Side-chain replacements in an antibody Fv against a plasmid stabilization protein

A phenylalanine lies on a helix of the target, a bacterial plasmid stabilization system family protein, offering an aromatic surface among charged and aliphatic neighbors. The binder facing this largely helical site is an antibody Fv. All structures and effects described here come from computation, not from experiment.

Target sequence: MDFVVAPEARQDLIEIHNYISNDNPDAGARIIDDIFVAFAKLARRPNMGHLRHDLTTRNVRFWPVHSYLIIYDPNVVPIGIARVLSAYRDITKLME

Starting Fv: VH: QVQLQESGPGLVKPSETLSLTCTVSGFSINEAKWHWVRQAPGKGLEWLGVIIKDEVAFYNTPFTSRLTISVDTSKNQFSLKLSSVTAADTAVYYCARSTYTLSWHWGQGTLVTVSS VL: EIVLTQSPDFQSVTPKEKVTITCRASQSINNHLHWYQQKPDQSPKLLIKHAPTSLSGIPSRFSGSGSGTDFTLTINSLEAEDAATYYCQQYLLNPTTFGQGTKLEIK

Folding the sequences together gives this model.
Amino acid sequence: MDFVVAPEARQDLIEIHNYISNDNPDAGARIIDDIFVAFAKLARRPNMGHLRHDLTTRNVRFWPVHSYLIIYDPNVVPIGIARVLSAYRDITKLME
Amino acid sequence: QVQLQESGPGLVKPSETLSLTCTVSGFSINEAKWHWVRQAPGKGLEWLGVIIKDEVAFYNTPFTSRLTISVDTSKNQFSLKLSSVTAADTAVYYCARSTYTLSWHWGQGTLVTVSS
Amino acid sequence: EIVLTQSPDFQSVTPKEKVTITCRASQSINNHLHWYQQKPDQSPKLLIKHAPTSLSGIPSRFSGSGSGTDFTLTINSLEAEDAATYYCQQYLLNPTTFGQGTKLEIK
Repeated sequence: MDFVVAPEARQDLIEIHNYISNDNPDAGARIIDDIFVAFAKLARRPNMGHLRHDLTTRNVRFWPVHSYLIIYDPNVVPIGIARVLSAYRDITKLME
Repeated sequence: QVQLQESGPGLVKPSETLSLTCTVSGFSINEAKWHWVRQAPGKGLEWLGVIIKDEVAFYNTPFTSRLTISVDTSKNQFSLKLSSVTAADTAVYYCARSTYTLSWHWGQGTLVTVSS
Repeated sequence: EIVLTQSPDFQSVTPKEKVTITCRASQSINNHLHWYQQKPDQSPKLLIKHAPTSLSGIPSRFSGSGSGTDFTLTINSLEAEDAATYYCQQYLLNPTTFGQGTKLEIK
């Protein structure tokens, strides 16, 4: 099973990679790989992530990887990766 | 010392499947990222895909429907299968190892010609 | 896809000259860039990783510089053995991509 990364999520990944790599390039590459492995796992089991009605009314699911949340649409094939955001940010505002 | 050696047929007929194996010595195949890259004669380098620690493979967009990368941990090998080949798939095929210390090590490469 | 454009495509050079090869990225890649040397009928050899970091065993005449979108590989005193094709590679995100190459020949 496959996944599609939306333009916004692709930009999120670039920002994550650059942010971590400014401190530790090795850690940056590792975190990005962990996130992509999670995409592949979610594509195989689209309903594995969780609904978060406290964060959004949108029909999307959430999956944590380290301090980040993968936000994705499980109802399309291939699944759609909508965003990848730090769990410490105001997710409700960023989902507008 | 890590060594990578490609093996497989040098000649493949159009519409058939190109199949290559990379034999890894010196390190366990589970310790790094394992890539296939090709280079058409007189052309530049083209990344095909990678397989990483959980045996999860990621492919370059043009190849997602034709390419499979897999691992045989008992033989310390990883493989490439490219289906429905044409003359445009004629290239030197390299296997490569990359690490999280951002180093890359390449095999010698093997020429695969697609011809009737 | 992040496109890397090298300049020049080809350069004929005299030994002991300083040679500069540039790589320009279609968007910022911070420092996520490698440089390779490839001699005829050989596999690529990593010269410079993560922008300016030289690898062990690489002659000191090779250096890398730049960040963001503009990167430079410099050969400070060219030797005959440096005749090869040089590639830049970005690894910010998959798919990793390579520049089209810069071929150096000895005059």

The prefixes H: and L: mark the binder's heavy and light chains, and target residues have no prefix. Numbering is sequential along each chain.

At the start, H:Lys33, H:Lys53 and H:Asp54 form salt bridges with Asp33, Asp34 and Lys41, while H:Phe58 rests against the helical phenylalanine, Phe36. The light chain covers the stretch from Arg10 to Pro25. Each step makes one replacement in the baseline, the best design so far.

Step 1. L:p.Pro95Phe, in CDR-L3, is predicted to improve binding and is carried forward. Neither residue holds a steady target contact at this stage, so the benefit may come from the loop adjusting once the rigid proline is gone. The backbone hydrogen bond to His17 passes from L:Leu92 to L:Leu93, which also gains packing against His17 and Ile32.

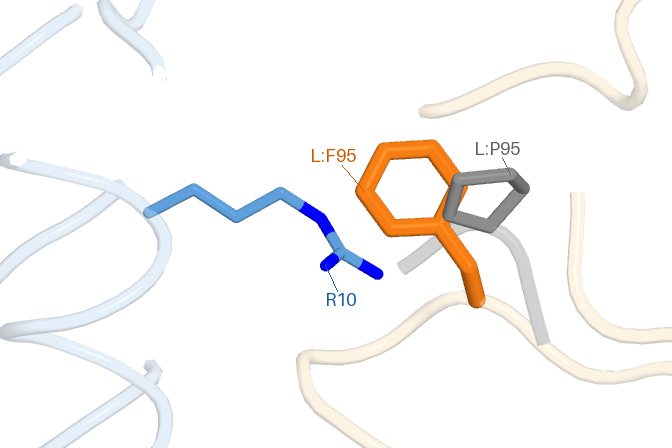
L:p.Pro95Phe is shown with the old side chain in gray, the new one in orange and target Arg10 in blue. Only one of the repeated predictions is pictured each time, with dashes for its possible hydrogen bonds; the text follows the consensus of the predictions, so the two can differ.

Step 2. L:p.Ala51Lys, in CDR-L2, is predicted to stabilize the complex and joins the baseline. Alanine has no lasting contact, and lysine only grazes Pro25. The gain may be indirect: H:Tyr100 now packs against Asp26, H:Thr101 trades packing on Asp26 for a backbone hydrogen bond, and H:Phe58 regains a contact with Phe3 lost in step 1.

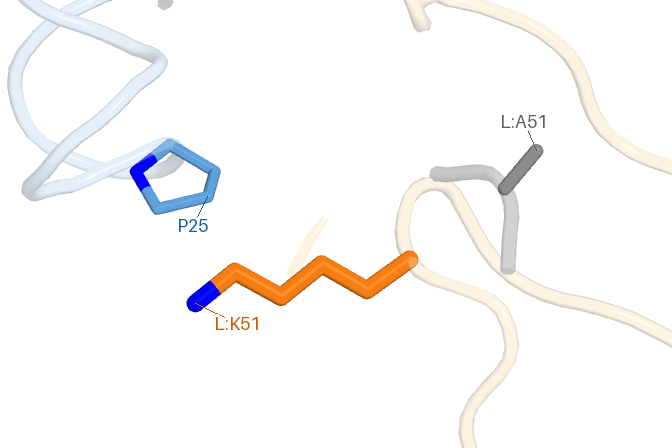
L:p.Ala51Lys is shown with target Pro25.

Step 3. With L:p.Leu93Tyr, in CDR-L3, predicted binding is greatly reduced. Leucine nestles among Arg10, Leu13, Ile14, His17 and Ile32, with a backbone hydrogen bond to His17. Tyrosine reaches Phe36 and bonds to the Ile14 backbone, but gives up Arg10 and His17. Its long, flat ring probably fits this hollow poorly, and leucine stays.

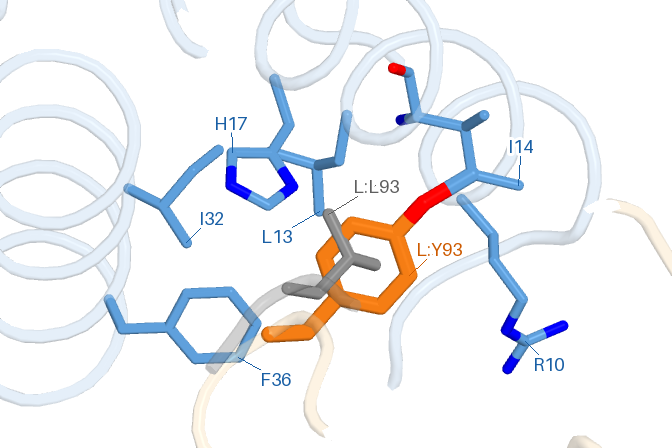
L:p.Leu93Tyr appears among target Arg10, Leu13, Ile14, His17, Ile32 and Phe36.

Step 4. L:p.Leu93Arg is predicted to impair binding severely and is dropped. The variant cannot be placed reliably on the target, so its contacts are unknown. A charged group is plausibly costly in the largely nonpolar space that leucine fills.

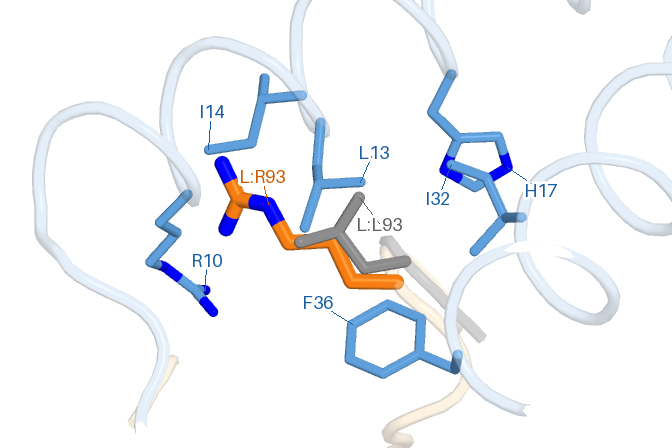
L:p.Leu93Arg is overlaid on the baseline's pose, with target Arg10, Leu13, Ile14, His17, Ile32 and Phe36.

Step 5. After H:p.Trp104Phe, in CDR-H3, predicted binding is improved, and this variant becomes the baseline. Neither ring is in steady contact with the target. H:Thr101 gains packing on Pro25, while H:Tyr100 loses its contacts with Asp26 and Ala29 and its hydrogen bond to Asp33. These shifts do not readily explain the gain.

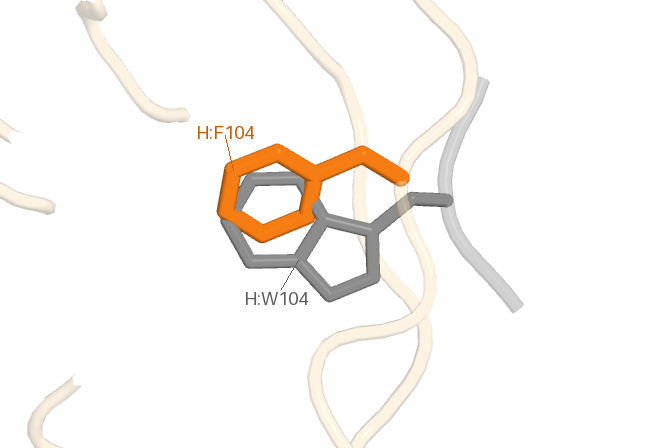
H:p.Trp104Phe is shown with no target residue near enough to draw.

Step 6. L:p.Asn30His, in CDR-L1, leaves predicted binding essentially unchanged, so asparagine remains. Asparagine both packs against Asn18 and hydrogen-bonds to it. Histidine keeps the packing and bonds to Asn22 instead, apparently an even exchange between polar partners.

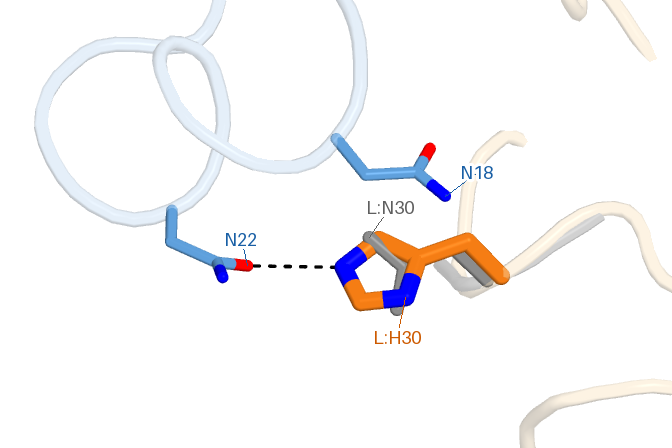
L:p.Asn30His appears with target Asn18 and Asn22.

Step 7. L:p.Asn94Trp, in CDR-L3, is predicted to destabilize the complex strongly and is set aside. The small asparagine lies against Ala29 and Ile32, forming hydrogen bonds with Asp33 and the Ala29 backbone. Tryptophan exchanges all of this for contact with Phe36, which L:Phe95 touches in the current baseline and now loses. Added bulk seems a poor substitute for well-placed polar bonds.

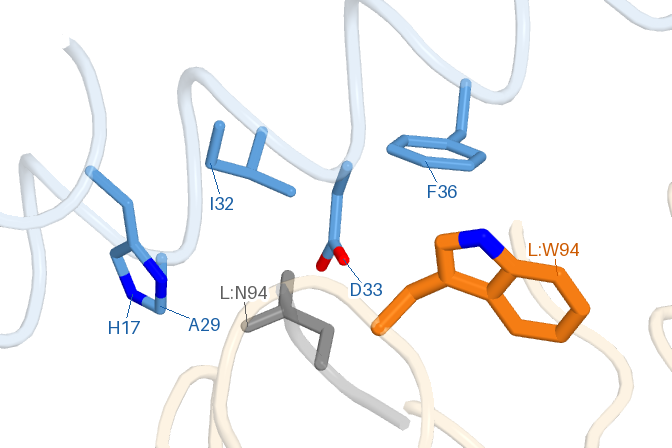
L:p.Asn94Trp is drawn with target His17, Ala29, Ile32, Asp33 and Phe36.

Step 8. With H:p.Phe58Lys, in CDR-H2, predicted binding is about the same, and the baseline stands. Phenylalanine touches Phe3 and Phe36, whereas lysine keeps only Phe36, and H:Val56 picks up Ala40. The lysine's hydrocarbon stem may do much of the ring's work.

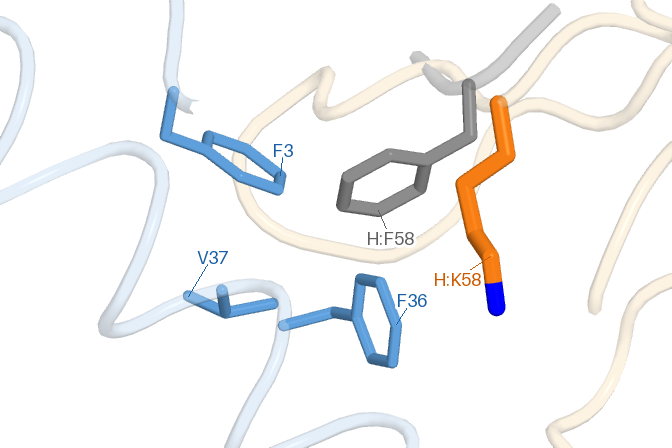
H:p.Phe58Lys is shown with target Phe3, Phe36 and Val37.

Step 9. H:p.Phe58Tyr makes little difference to predicted binding and is not adopted. The ring still rests on Phe36, and tyrosine adds a hydrogen bond to that residue's backbone. This may offset the lost contact with Phe3.

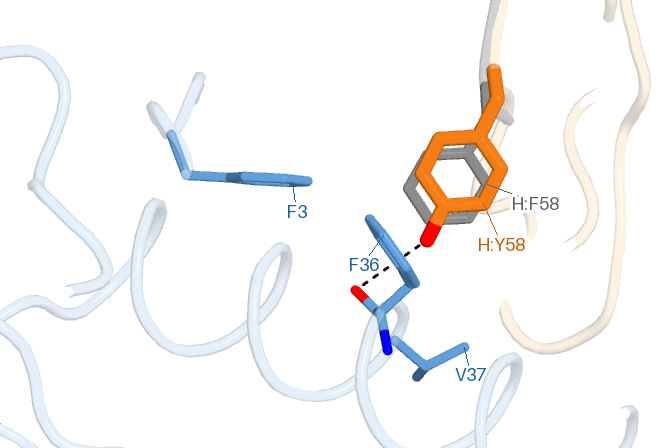
H:p.Phe58Tyr appears with target Phe3, Phe36 and Val37.

Step 10. H:p.Leu102Ala, in CDR-H3, is predicted to impair binding, so leucine is kept. Neither side chain steadily meets the target, yet L:Asn94 loses its packing on Ala29 and Ile32 and its bond to the Ala29 backbone. Although other contacts form, this suggests that the leucine helps support the neighboring light-chain loop.

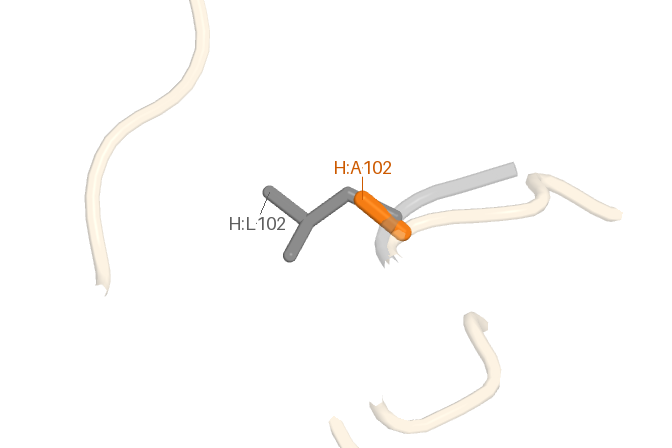
H:p.Leu102Ala is shown with no target residue close enough to include.

Step 11. H:p.Phe58Val sharply reduces predicted binding and is discarded. Valine retains Phe36 but not Phe3. In addition, H:Ile52 parts from Val37 and L:Phe95 from Phe36. Since lysine and tyrosine lose Phe3 at no evident cost, these wider disturbances are the likelier cause.

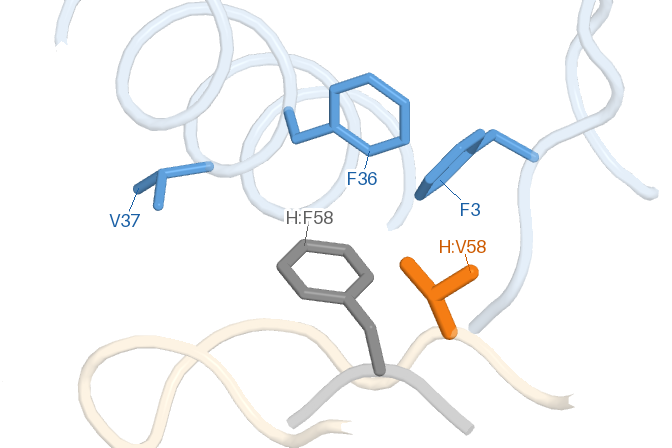
H:p.Phe58Val is drawn with target Phe3, Phe36 and Val37.

Step 12. With H:p.Thr101Val, in CDR-H3, predicted binding is practically unchanged, and threonine stays. The two similarly shaped residues both lean on Pro25, suggesting that the threonine hydroxyl contributes little.

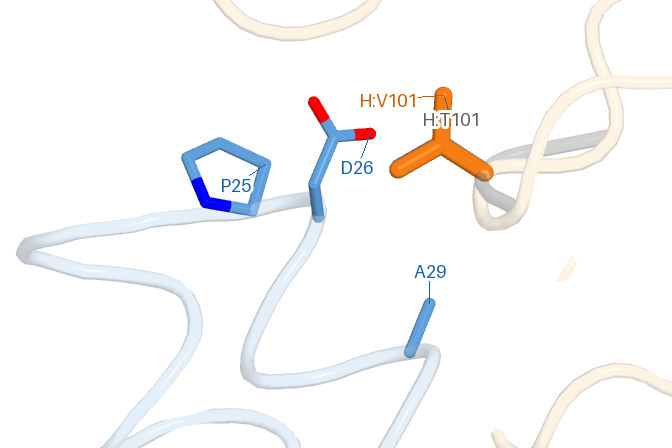
H:p.Thr101Val appears with target Pro25, Asp26 and Ala29.

Step 13. H:p.Thr99Asp, in CDR-H3, is predicted to be roughly neutral and is not retained. Threonine has no regular target partner, while aspartate brings a negative charge near Asp26. Any repulsion may be weak, or balanced by new packing of H:Tyr100 on Ala29 and H:Thr101 on Asp26.

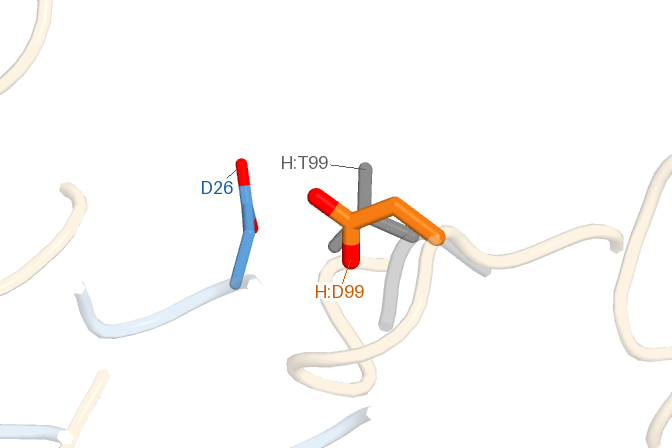
H:p.Thr99Asp is shown with target Asp26.

Step 14. L:p.Leu92Asp, in CDR-L3, is predicted to destabilize the complex greatly, leaving the baseline as it is. Leucine's nonpolar contact with Ile14 gives way to a salt bridge with Arg10. Meanwhile L:Gln27 loses its hydrogen bond to Arg10, H:Ile52 leaves Val37 and H:Thr101 leaves Pro25. Even with another new salt bridge, from H:Glu55 to Arg44, charge pairing apparently cannot repay these losses.

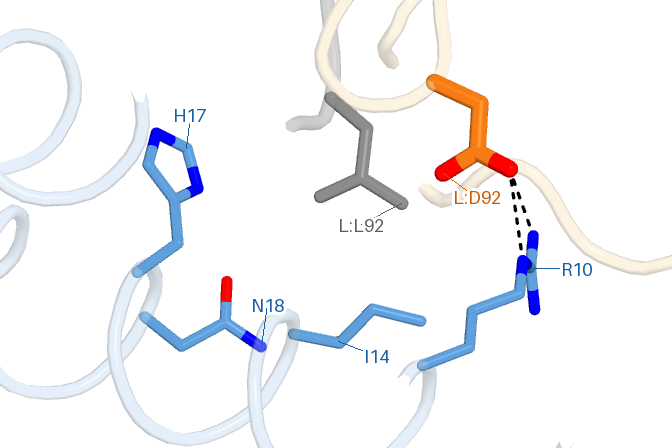
L:p.Leu92Asp is drawn with target Arg10, Ile14, His17 and Asn18.

Step 15. With L:p.Leu92Trp, predicted binding is much reduced, and leucine remains. Tryptophan keeps Ile14 and adds Arg10, but the hydrogen bonds from L:Gln27 to Arg10 and from L:Asn30 to Asn18 disappear, as does the packing of H:Ile52 on Val37. Taken with the aspartate result, this suggests that the position needs both nonpolar character and moderate size.

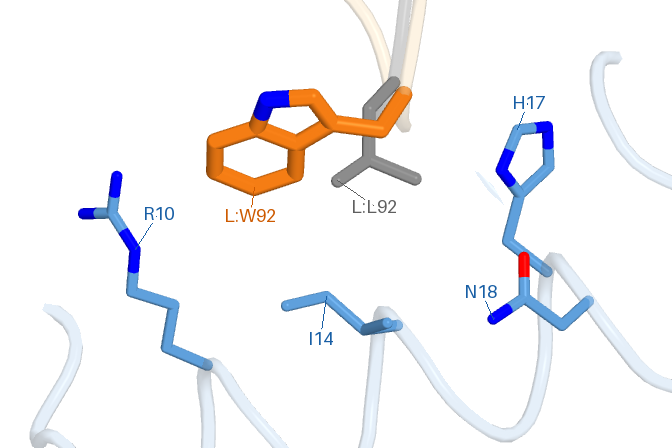
L:p.Leu92Trp appears with target Arg10, Ile14, His17 and Asn18.

Step 16. H:p.Phe58Ile is predicted to impair binding, though less than valine, and is left out. Isoleucine keeps Phe36 without Phe3, and again H:Ile52 loses Val37 and L:Phe95 loses Phe36. Both isoleucine and valine branch next to the backbone, unlike phenylalanine, tyrosine and lysine, so early branching or shorter reach may be the difficulty.

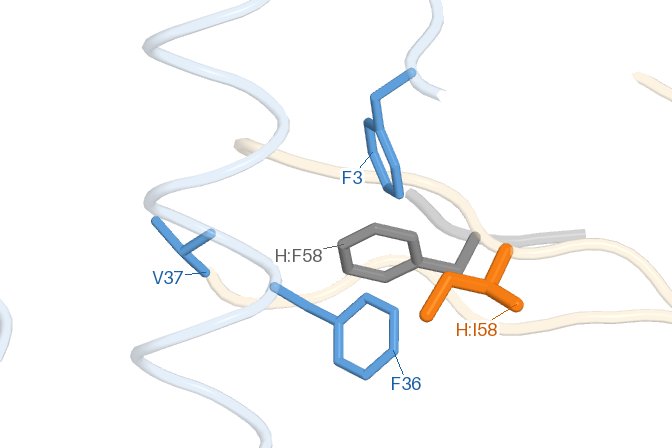
H:p.Phe58Ile is shown with target Phe3, Phe36 and Val37.

The best design of the series combines L:p.Pro95Phe, L:p.Ala51Lys and H:p.Trp104Phe. Its predicted binding is far better than that of the starting Fv, and its interface is modelled with confidence.

Final Fv: VH: QVQLQESGPGLVKPSETLSLTCTVSGFSINEAKWHWVRQAPGKGLEWLGVIIKDEVAFYNTPFTSRLTISVDTSKNQFSLKLSSVTAADTAVYYCARSTYTLSFHWGQGTLVTVSS VL: EIVLTQSPDFQSVTPKEKVTITCRASQSINNHLHWYQQKPDQSPKLLIKHKPTSLSGIPSRFSGSGSGTDFTLTINSLEAEDAATYYCQQYLLNFTTFGQGTKLEIK

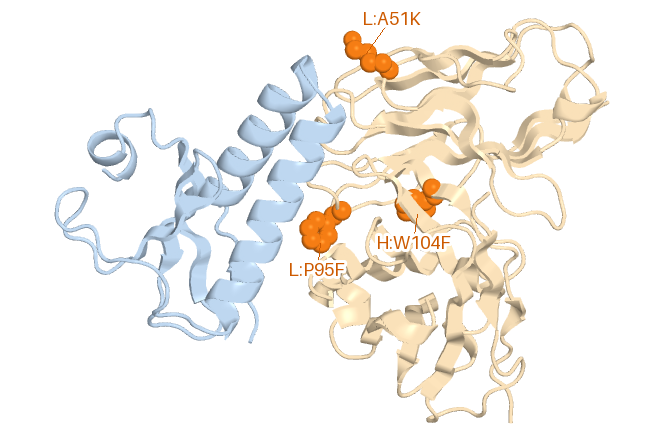
The whole final complex is shown with the target in pale blue, the binder in pale orange and the side chains that differ from the start as orange spheres.

Against this target, the predictions favor a closely fitted CDR-L3. That means medium-sized aliphatic side chains at L:Leu92, against Ile14, and at L:Leu93, against Leu13, Ile14 and His17. It also means a small hydrogen-bonding residue at L:Asn94, facing Ala29 and Asp33, and a ring at L:Phe95, which meets Phe36 in the final model. H:Phe58 covers Phe36 too, and tyrosine or lysine serves about equally well there. The heavy-chain salt bridges to Asp33, Asp34 and Lys41 are present in both the starting and final designs, though no step tests them.

Away from the main contacts, the predictions prefer L:Lys51, H:Phe104 and H:Leu102, probably for indirect reasons, and tolerate the replacements tried at L:Asn30, H:Thr99 and H:Thr101. They disfavor large aromatics at light-chain positions 92 to 94, the charged replacements tried for the two leucines there, and valine or isoleucine in place of H:Phe58.